Interviewer: The target is an Amphi-Trp domain-containing protein from Halobacteria, possibly just one domain of it: MAQRTTSDDTLTREELATYFEHLAEEFAGDDDVRVDVGNKTVQLSPPEAVDLSVDVVERSTMFRGDHETVEIELNWKP

The starting design is a 91-residue minibinder: PSPEERRRIALELVDELAEKMTTNPDGVSAILLARYSVAIADNTRAEEVEAVVDRLRSKVAASPAGRRKRVQRLLRVAVTAIRRIVYARAQ

The two are predicted to dock like this:
Amino acid sequence: MAQRTTSDDTLTREELATYFEHLAEEFAGDDDVRVDVGNKTVQLSPPEAVDLSVDVVERSTMFRGDHETVEIELNWKP
Amino acid sequence: PSPEERRRIALELVDELAEKMTTNPDGVSAILLARYSVAIADNTRAEEVEAVVDRLRSKVAASPAGRRKRVQRLLRVAVTAIRRIVYARAQ
Repeated sequence: MAQRTTSDDTLTREELATYFEHLAEEFAGDDDVRVDVGNKTVQLSPPEAVDLSVDVVERSTMFRGDHETVEIELNWKP
Repeated sequence: PSPEERRRIALELVDELAEKMTTNPDGVSAILLARYSVAIADNTRAEEVEAVVDRLRSKVAASPAGRRKRVQRLLRVAVTAIRRIVYARAQ
């Protein structure tokens, strides 16, 4: 059974940078990684090696204009 | 707001953040931390940034809870963010 925790947030670029700095500090620590998903918290146990996948999607539509997305996936066995 | 009023706002936000970090660190999400850090930076001039950071550090250090790993992590992130934002804007 899969558990999902999600949120939708709009952040300024400076707020986003700070969010990533916090996540970087969590991964730089000794043990558990706390991931904040909006106002929710998930504690995870990554091993030393973590798989990273990064996808950039650029879409152009006539009615909605251009969209740019960065998708970052971190995956591991605890 | 005047420079004096901005400094007052920045110090009030520092005190609020320090209180939240030391009384309920698990309730300070990364997004909340980011919003406080940006708001403090918005009200801090480059010549004031080290005093503002020192106040935050001092308030955290004054609490026994300040030695907790979570609190120290929150502190490092906030200090880094405030300094980065203020100094980048001063260029």

How does it sit?

Designer: All structures and outcomes here are computed predictions, with no binding measurements behind them. The binder's helix 4 lies along an acidic target helix, offering arginines to the target's Glu14, Glu21, Glu25 and Glu26. Binder helix 2 meets that same helix, and its first residues and the preceding loop also reach the target's strand around Asp36.

Interviewer: What happens with threonine in place of Ala30?

Designer: That binder alanine nestles against the target's Tyr19, His22 and Asp36, and its backbone hydrogen-bonds to Asp36. Predicted binding is sharply reduced. The variant has no reliable placement, probably because a branched side chain overfills the space.

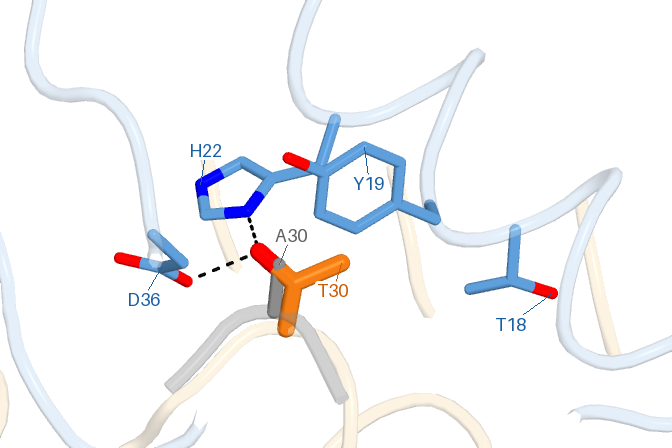
Threonine in place of Ala30 near the target's Tyr19, His22 and Asp36, with the old side chain gray, the new one orange and target residues blue. Only one of the repeated predictions is pictured each time, with dashes for its possible hydrogen bonds; only those that persist from model to model count as bonds in the text.

Interviewer: And lysine in place of Arg73?

Designer: The arginine lies against the target's Glu25 and Glu26, forming a salt bridge with the latter. The variant comes out ahead in the prediction and becomes the template for further edits. Lysine keeps the same contacts, so they don't explain the gain.

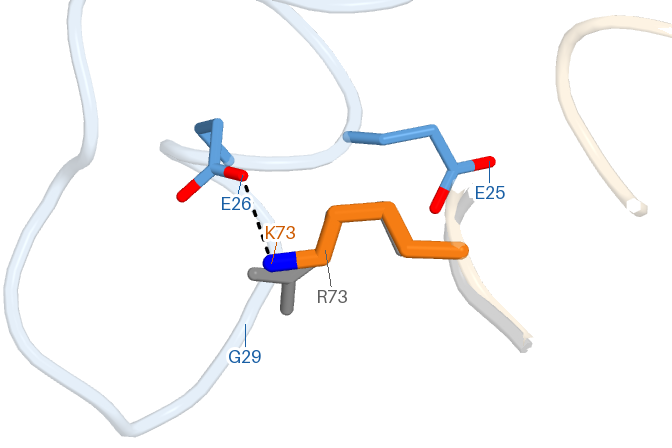
Lysine in place of Arg73, beside the target's Glu25 and Glu26.

Interviewer: How about alanine in place of Ser37, glutamate in place of Val38 and lysine in place of Arg70, together?

Designer: Ser37 grazes the target's Thr18, and Val38 rests on its Glu14 and Glu15. Arg70 hydrogen-bonds to the target's His22, pairs with its Glu26 and Asp36, and lies against its like-charged Arg34. This is a far poorer predicted binder, with no dependable pose. The added acid may repel the target's glutamates, or lysine may not sustain arginine's network, but the edits can't be separated.

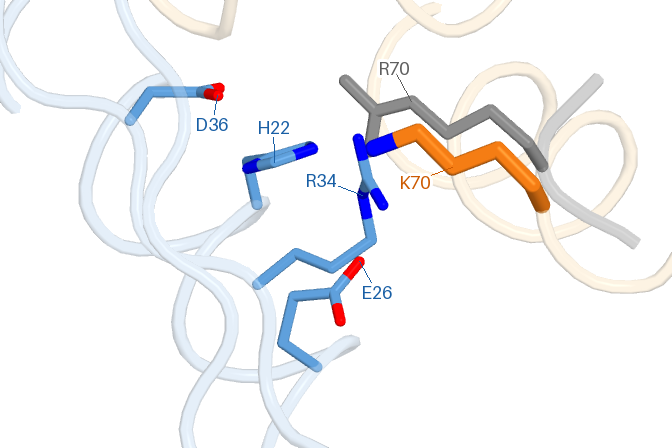
Lysine in place of Arg70, with the target's His22, Glu26, Arg34 and Asp36.

Interviewer: What about methionine in place of Lys73?

Designer: The template's lysine touches the target's Glu25 and bridges to its Glu26. The predicted effect is negative. Methionine contacts the target's His22 and Glu25 but forms no salt bridge, while binder Arg70 loses its bonds to His22 and Asp36. Positive charge seems useful here, so lysine stays.

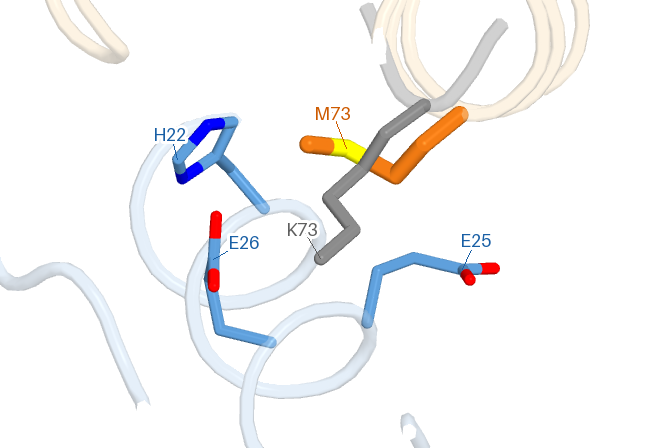
Methionine in place of Lys73, near the target's His22, Glu25 and Glu26.

Interviewer: Suppose we combine methionine in place of Ala30, asparagine in place of Arg35 and leucine in place of Arg70.

Designer: Ala30 sits by the target's Tyr19 and His22, Arg35 leans on its Glu15, and Arg70 links its His22, Glu26 and Asp36. The variant is greatly inferior by the score, and its position is uncertain. Crowding at binder position 30 would fit the threonine result, though losing two positive charges could also contribute.

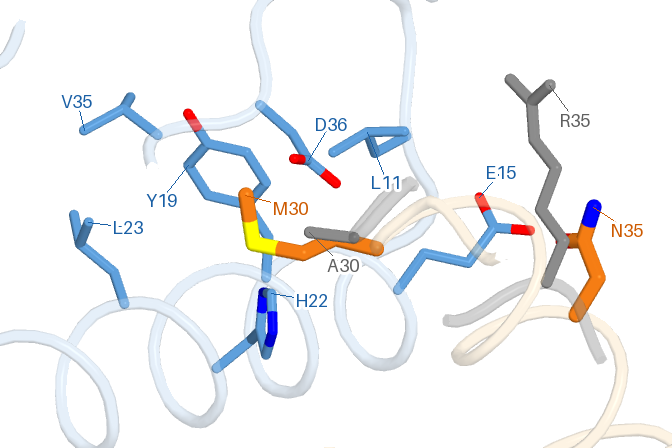
Methionine in place of Ala30 and asparagine in place of Arg35, near the target's Glu15, Tyr19, His22 and Asp36.

Interviewer: And alanine in place of Glu12?

Designer: This glutamate, on binder helix 1, has no lasting contact with the target. Predicted binding is essentially unchanged. Alanine makes none either, which probably explains it, and the template keeps glutamate.

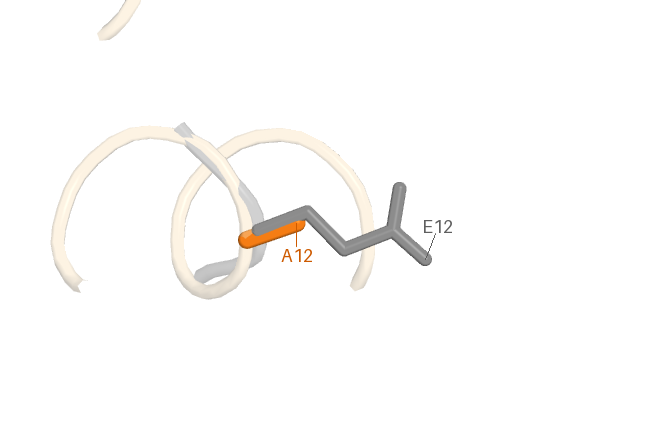
Alanine in place of Glu12, with no target residue close enough to draw.

Interviewer: What comes of proline in place of Ser29, alanine in place of Leu74 and leucine in place of Val77?

Designer: Ser29 touches the target's Asp36, Leu74 brushes its His22, and Val77 fits against its Glu21, His22 and Glu25. The variant falls far behind in the prediction, without a credible docking. Proline could distort the binder's loop, alanine could loosen its packing, or leucine could crowd the target helix.

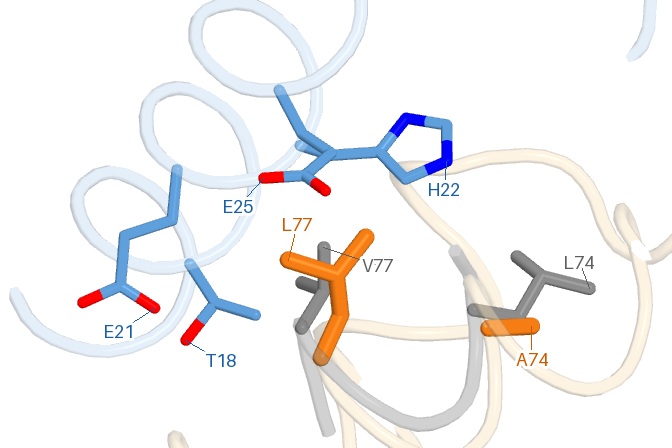
Leucine in place of Val77 and alanine in place of Leu74, by the target's Glu21, His22 and Glu25.

Interviewer: How does tyrosine in place of Lys69 fare?

Designer: In the template, that lysine forms a salt bridge with Asp31 in a target loop. The variant is a poorer predicted binder. Tyrosine only skims the target's Gly29 and Asp30, apparently too little to replace the charge pair, so lysine remains.

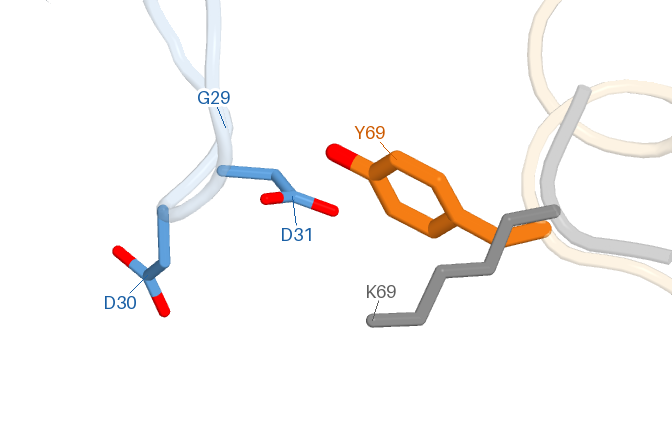
Tyrosine in place of Lys69, near the target's Gly29, Asp30 and Asp31.

Interviewer: Take glutamate in place of Arg70, lysine in place of Val77 and threonine in place of Ala81.

Designer: Arg70 pairs with the target's Glu26 and Asp36, Val77 sits against its helix around His22, and Ala81 meets its Thr18. The predicted effect is strongly negative, and no trustworthy complex emerges. Reversing a charge beside two target acids is a plausible cause, as is enlarging two small contact residues.

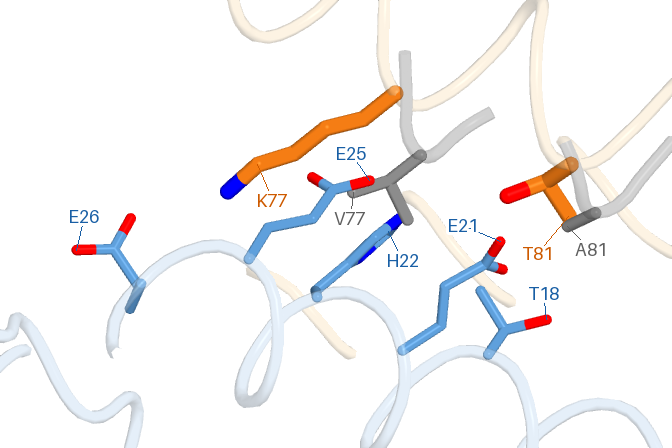
Lysine in place of Val77 and threonine in place of Ala81, facing the target's Thr18, Glu21, His22 and Glu25.

Interviewer: What about tyrosine in place of Ile31, glutamate in place of Arg57 and arginine in place of Thr80?

Designer: Ile31 contacts the target's Asp9, Leu11, Tyr19 and Gly38. Arg57 has no steady partner on the target, and Thr80 just reaches its Glu21. Predicted binding is improved, and all three edits enter the template.

Tyr31 keeps isoleucine's contacts, adds the target's Asp36 and Val37, and hydrogen-bonds to its Asp9 and the backbone of its Gly38. Arg80 lies along the target's Glu21 and bridges to its Glu25, while Glu57 makes no steady contact. Binder Arg35 and Arg70 let go of the target's Glu15 and Asp36, respectively. The new bonds may outweigh those losses, but this variant alone can't assign credit.

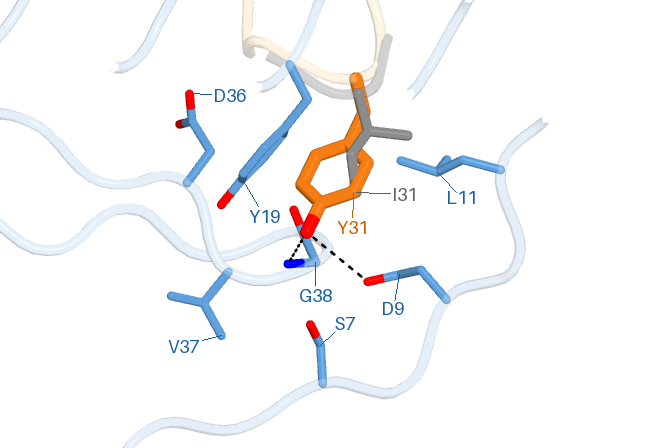
Tyrosine in place of Ile31, among the target's Asp9, Leu11, Tyr19, Asp36, Val37 and Gly38.

Interviewer: And valine in place of Thr22?

Designer: This threonine on binder helix 1 has no consistent target contact. The variant is far inferior by the score and lacks a reliable pose. Interface contacts don't explain that; the hydroxyl might support the binder's own fold.

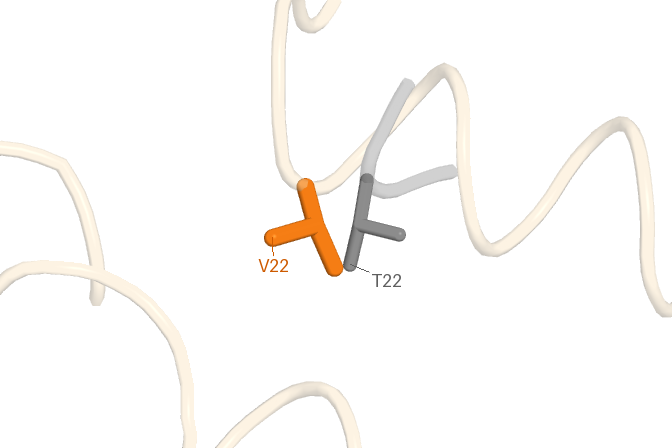
Valine in place of Thr22, with no target residue near enough to show.

Interviewer: What if we put isoleucine in place of Tyr31?

Designer: That restores the starting residue, where tyrosine hydrogen-bonds to the target's Asp9 and Gly38. The variant comes out behind in the prediction. Isoleucine touches only the target's Asp9, Tyr19 and Gly38, with neither hydrogen bond, and binder Arg80 stops resting on the target's Glu21. Binder Arg35 gains contacts with the target's Thr10 and Glu15, and Arg70 regains Asp36, apparently without compensating. This isolates a contribution from tyrosine, likely through its broad ring and hydroxyl, and it stays.

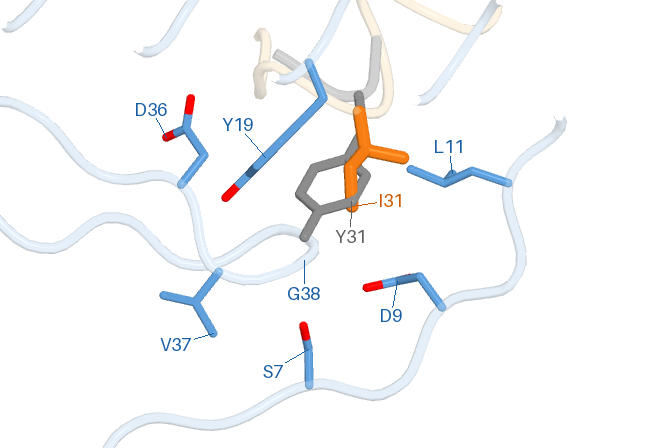
Isoleucine in place of Tyr31, with the target's Asp9, Leu11, Tyr19 and Gly38.

Interviewer: How about isoleucine in place of Val38?

Designer: Valine rests on the target's Glu14 and Glu15. The predicted effect is about neutral. Isoleucine touches the same pair, suggesting room for another carbon. Binder Tyr31 loses contact with the target's Val37, and binder Asp42 is no longer close to the like-charged Glu14. The template retains valine.

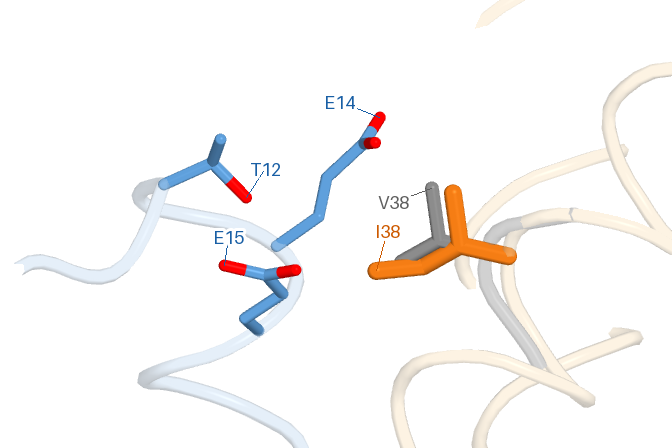
Isoleucine in place of Val38, near the target's Glu14 and Glu15.

Interviewer: And lysine in place of Arg76?

Designer: The arginine forms a salt bridge with the target's Glu25. The variant is superior by the score and takes over as the template. Lysine preserves the bridge and also lies against that glutamate, so a closer fit may be the reason.

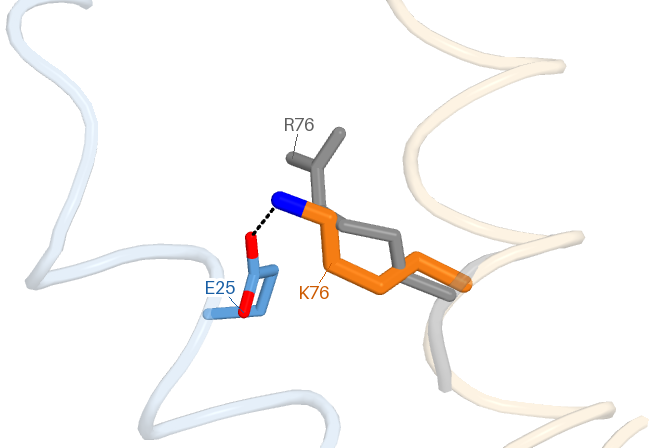
Lysine in place of Arg76, beside the target's Glu25.

Interviewer: Consider histidine in place of Arg70, glutamate in place of Lys76 and valine in place of Ala81.

Designer: Arg70 bonds to the target's His22 and Glu26, Lys76 pairs with its Glu25, and Ala81 touches its Thr18. Predicted binding is greatly reduced, leaving no convincing arrangement. The binder sheds positive charge, presents an acid to an acid and adds bulk at a close contact; any of these could be responsible.

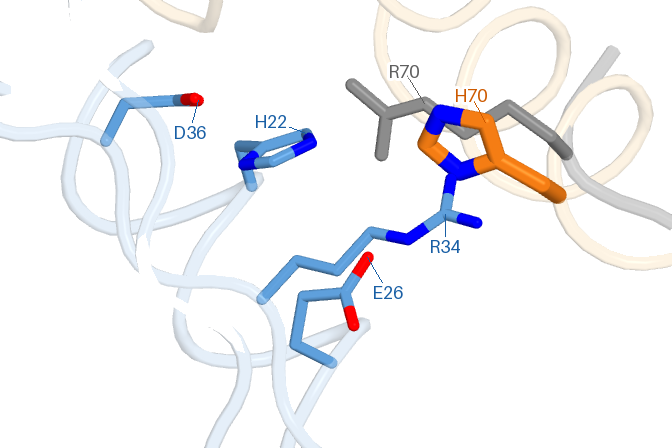
Histidine in place of Arg70, with the target's His22, Glu26, Arg34 and Asp36.

Interviewer: What about threonine in place of Ala30, isoleucine in place of Val38 and methionine in place of Ile85?

Designer: Ala30 tucks against the target's Tyr19, His22 and Asp36, Val38 meets its Glu14 and Glu15, and Ile85 also touches Glu14. This is a much poorer predicted binder, with no settled placement. Threonine is the likeliest cause, since it has a similar effect alone, whereas isoleucine alone changes little. Methionine's share is unknown.

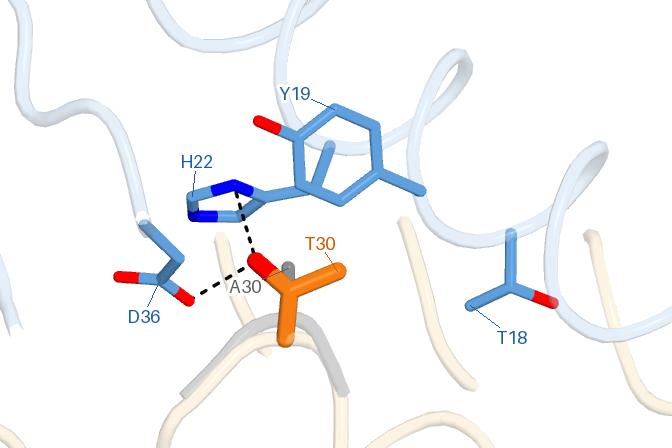
Threonine in place of Ala30, near the target's Thr18, Tyr19, His22 and Asp36.

Interviewer: And proline in place of Ala46?

Designer: That alanine, in binder helix 3, makes no steady target contact. The predicted effect is positive, and proline joins the template. It makes no steady contact either, so the interface offers no explanation, though it might stiffen the start of its helix.

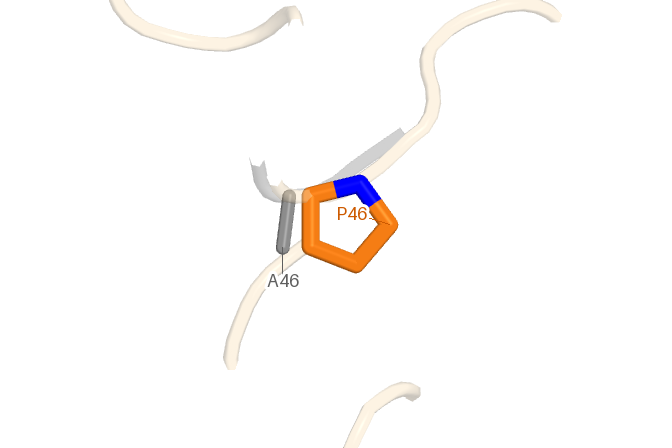
Proline in place of Ala46, with no target residue within drawing range.

Interviewer: Which design is best overall?

Designer: The one carrying Tyr31, Pro46, Glu57, Lys73, Lys76 and Arg80. It is far ahead of the start in the prediction, with a confidently modelled interface. Its sequence is: PSPEERRRIALELVDELAEKMTTNPDGVSAYLLARYSVAIADNTRPEEVEAVVDRLESKVAASPAGRRKRVQKLLKVAVRAIRRIVYARAQ

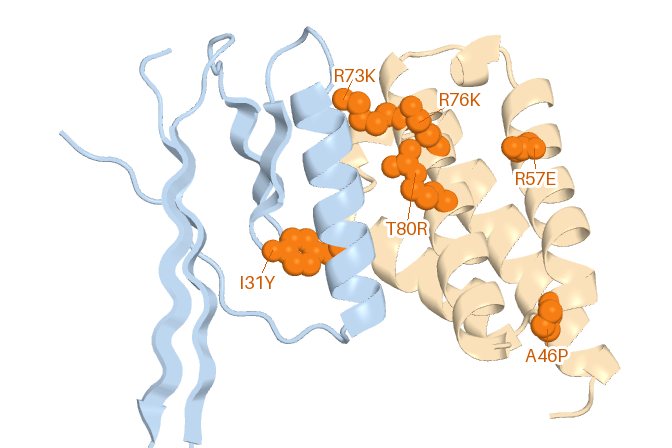
The whole final complex, with the target pale blue, the binder pale orange and side chains that differ from the start as orange spheres.

Interviewer: So what does this target want from a binder?

Designer: The predictions favor positive side chains along binder helix 4, facing the target's acids: Lys69 to Asp31, Arg70 and Lys73 to Glu26, Lys76 and Arg80 to Glu25, Arg84 to Glu21 and Arg89 to Glu14. Lysine is preferred to arginine at positions 73 and 76. On binder helix 2, they favor a small alanine at 30, a tyrosine at 31 that both packs and hydrogen-bonds, and valine or isoleucine at 38.

They argue against enlarging binder Ala30, removing the charge at 69 or 73, and putting valine at 22, even though it is away from the interface. Keeping binder Arg70, Val77 and Ala81 and avoiding new acids opposite the target's glutamates also look prudent, but that evidence comes only from combined edits.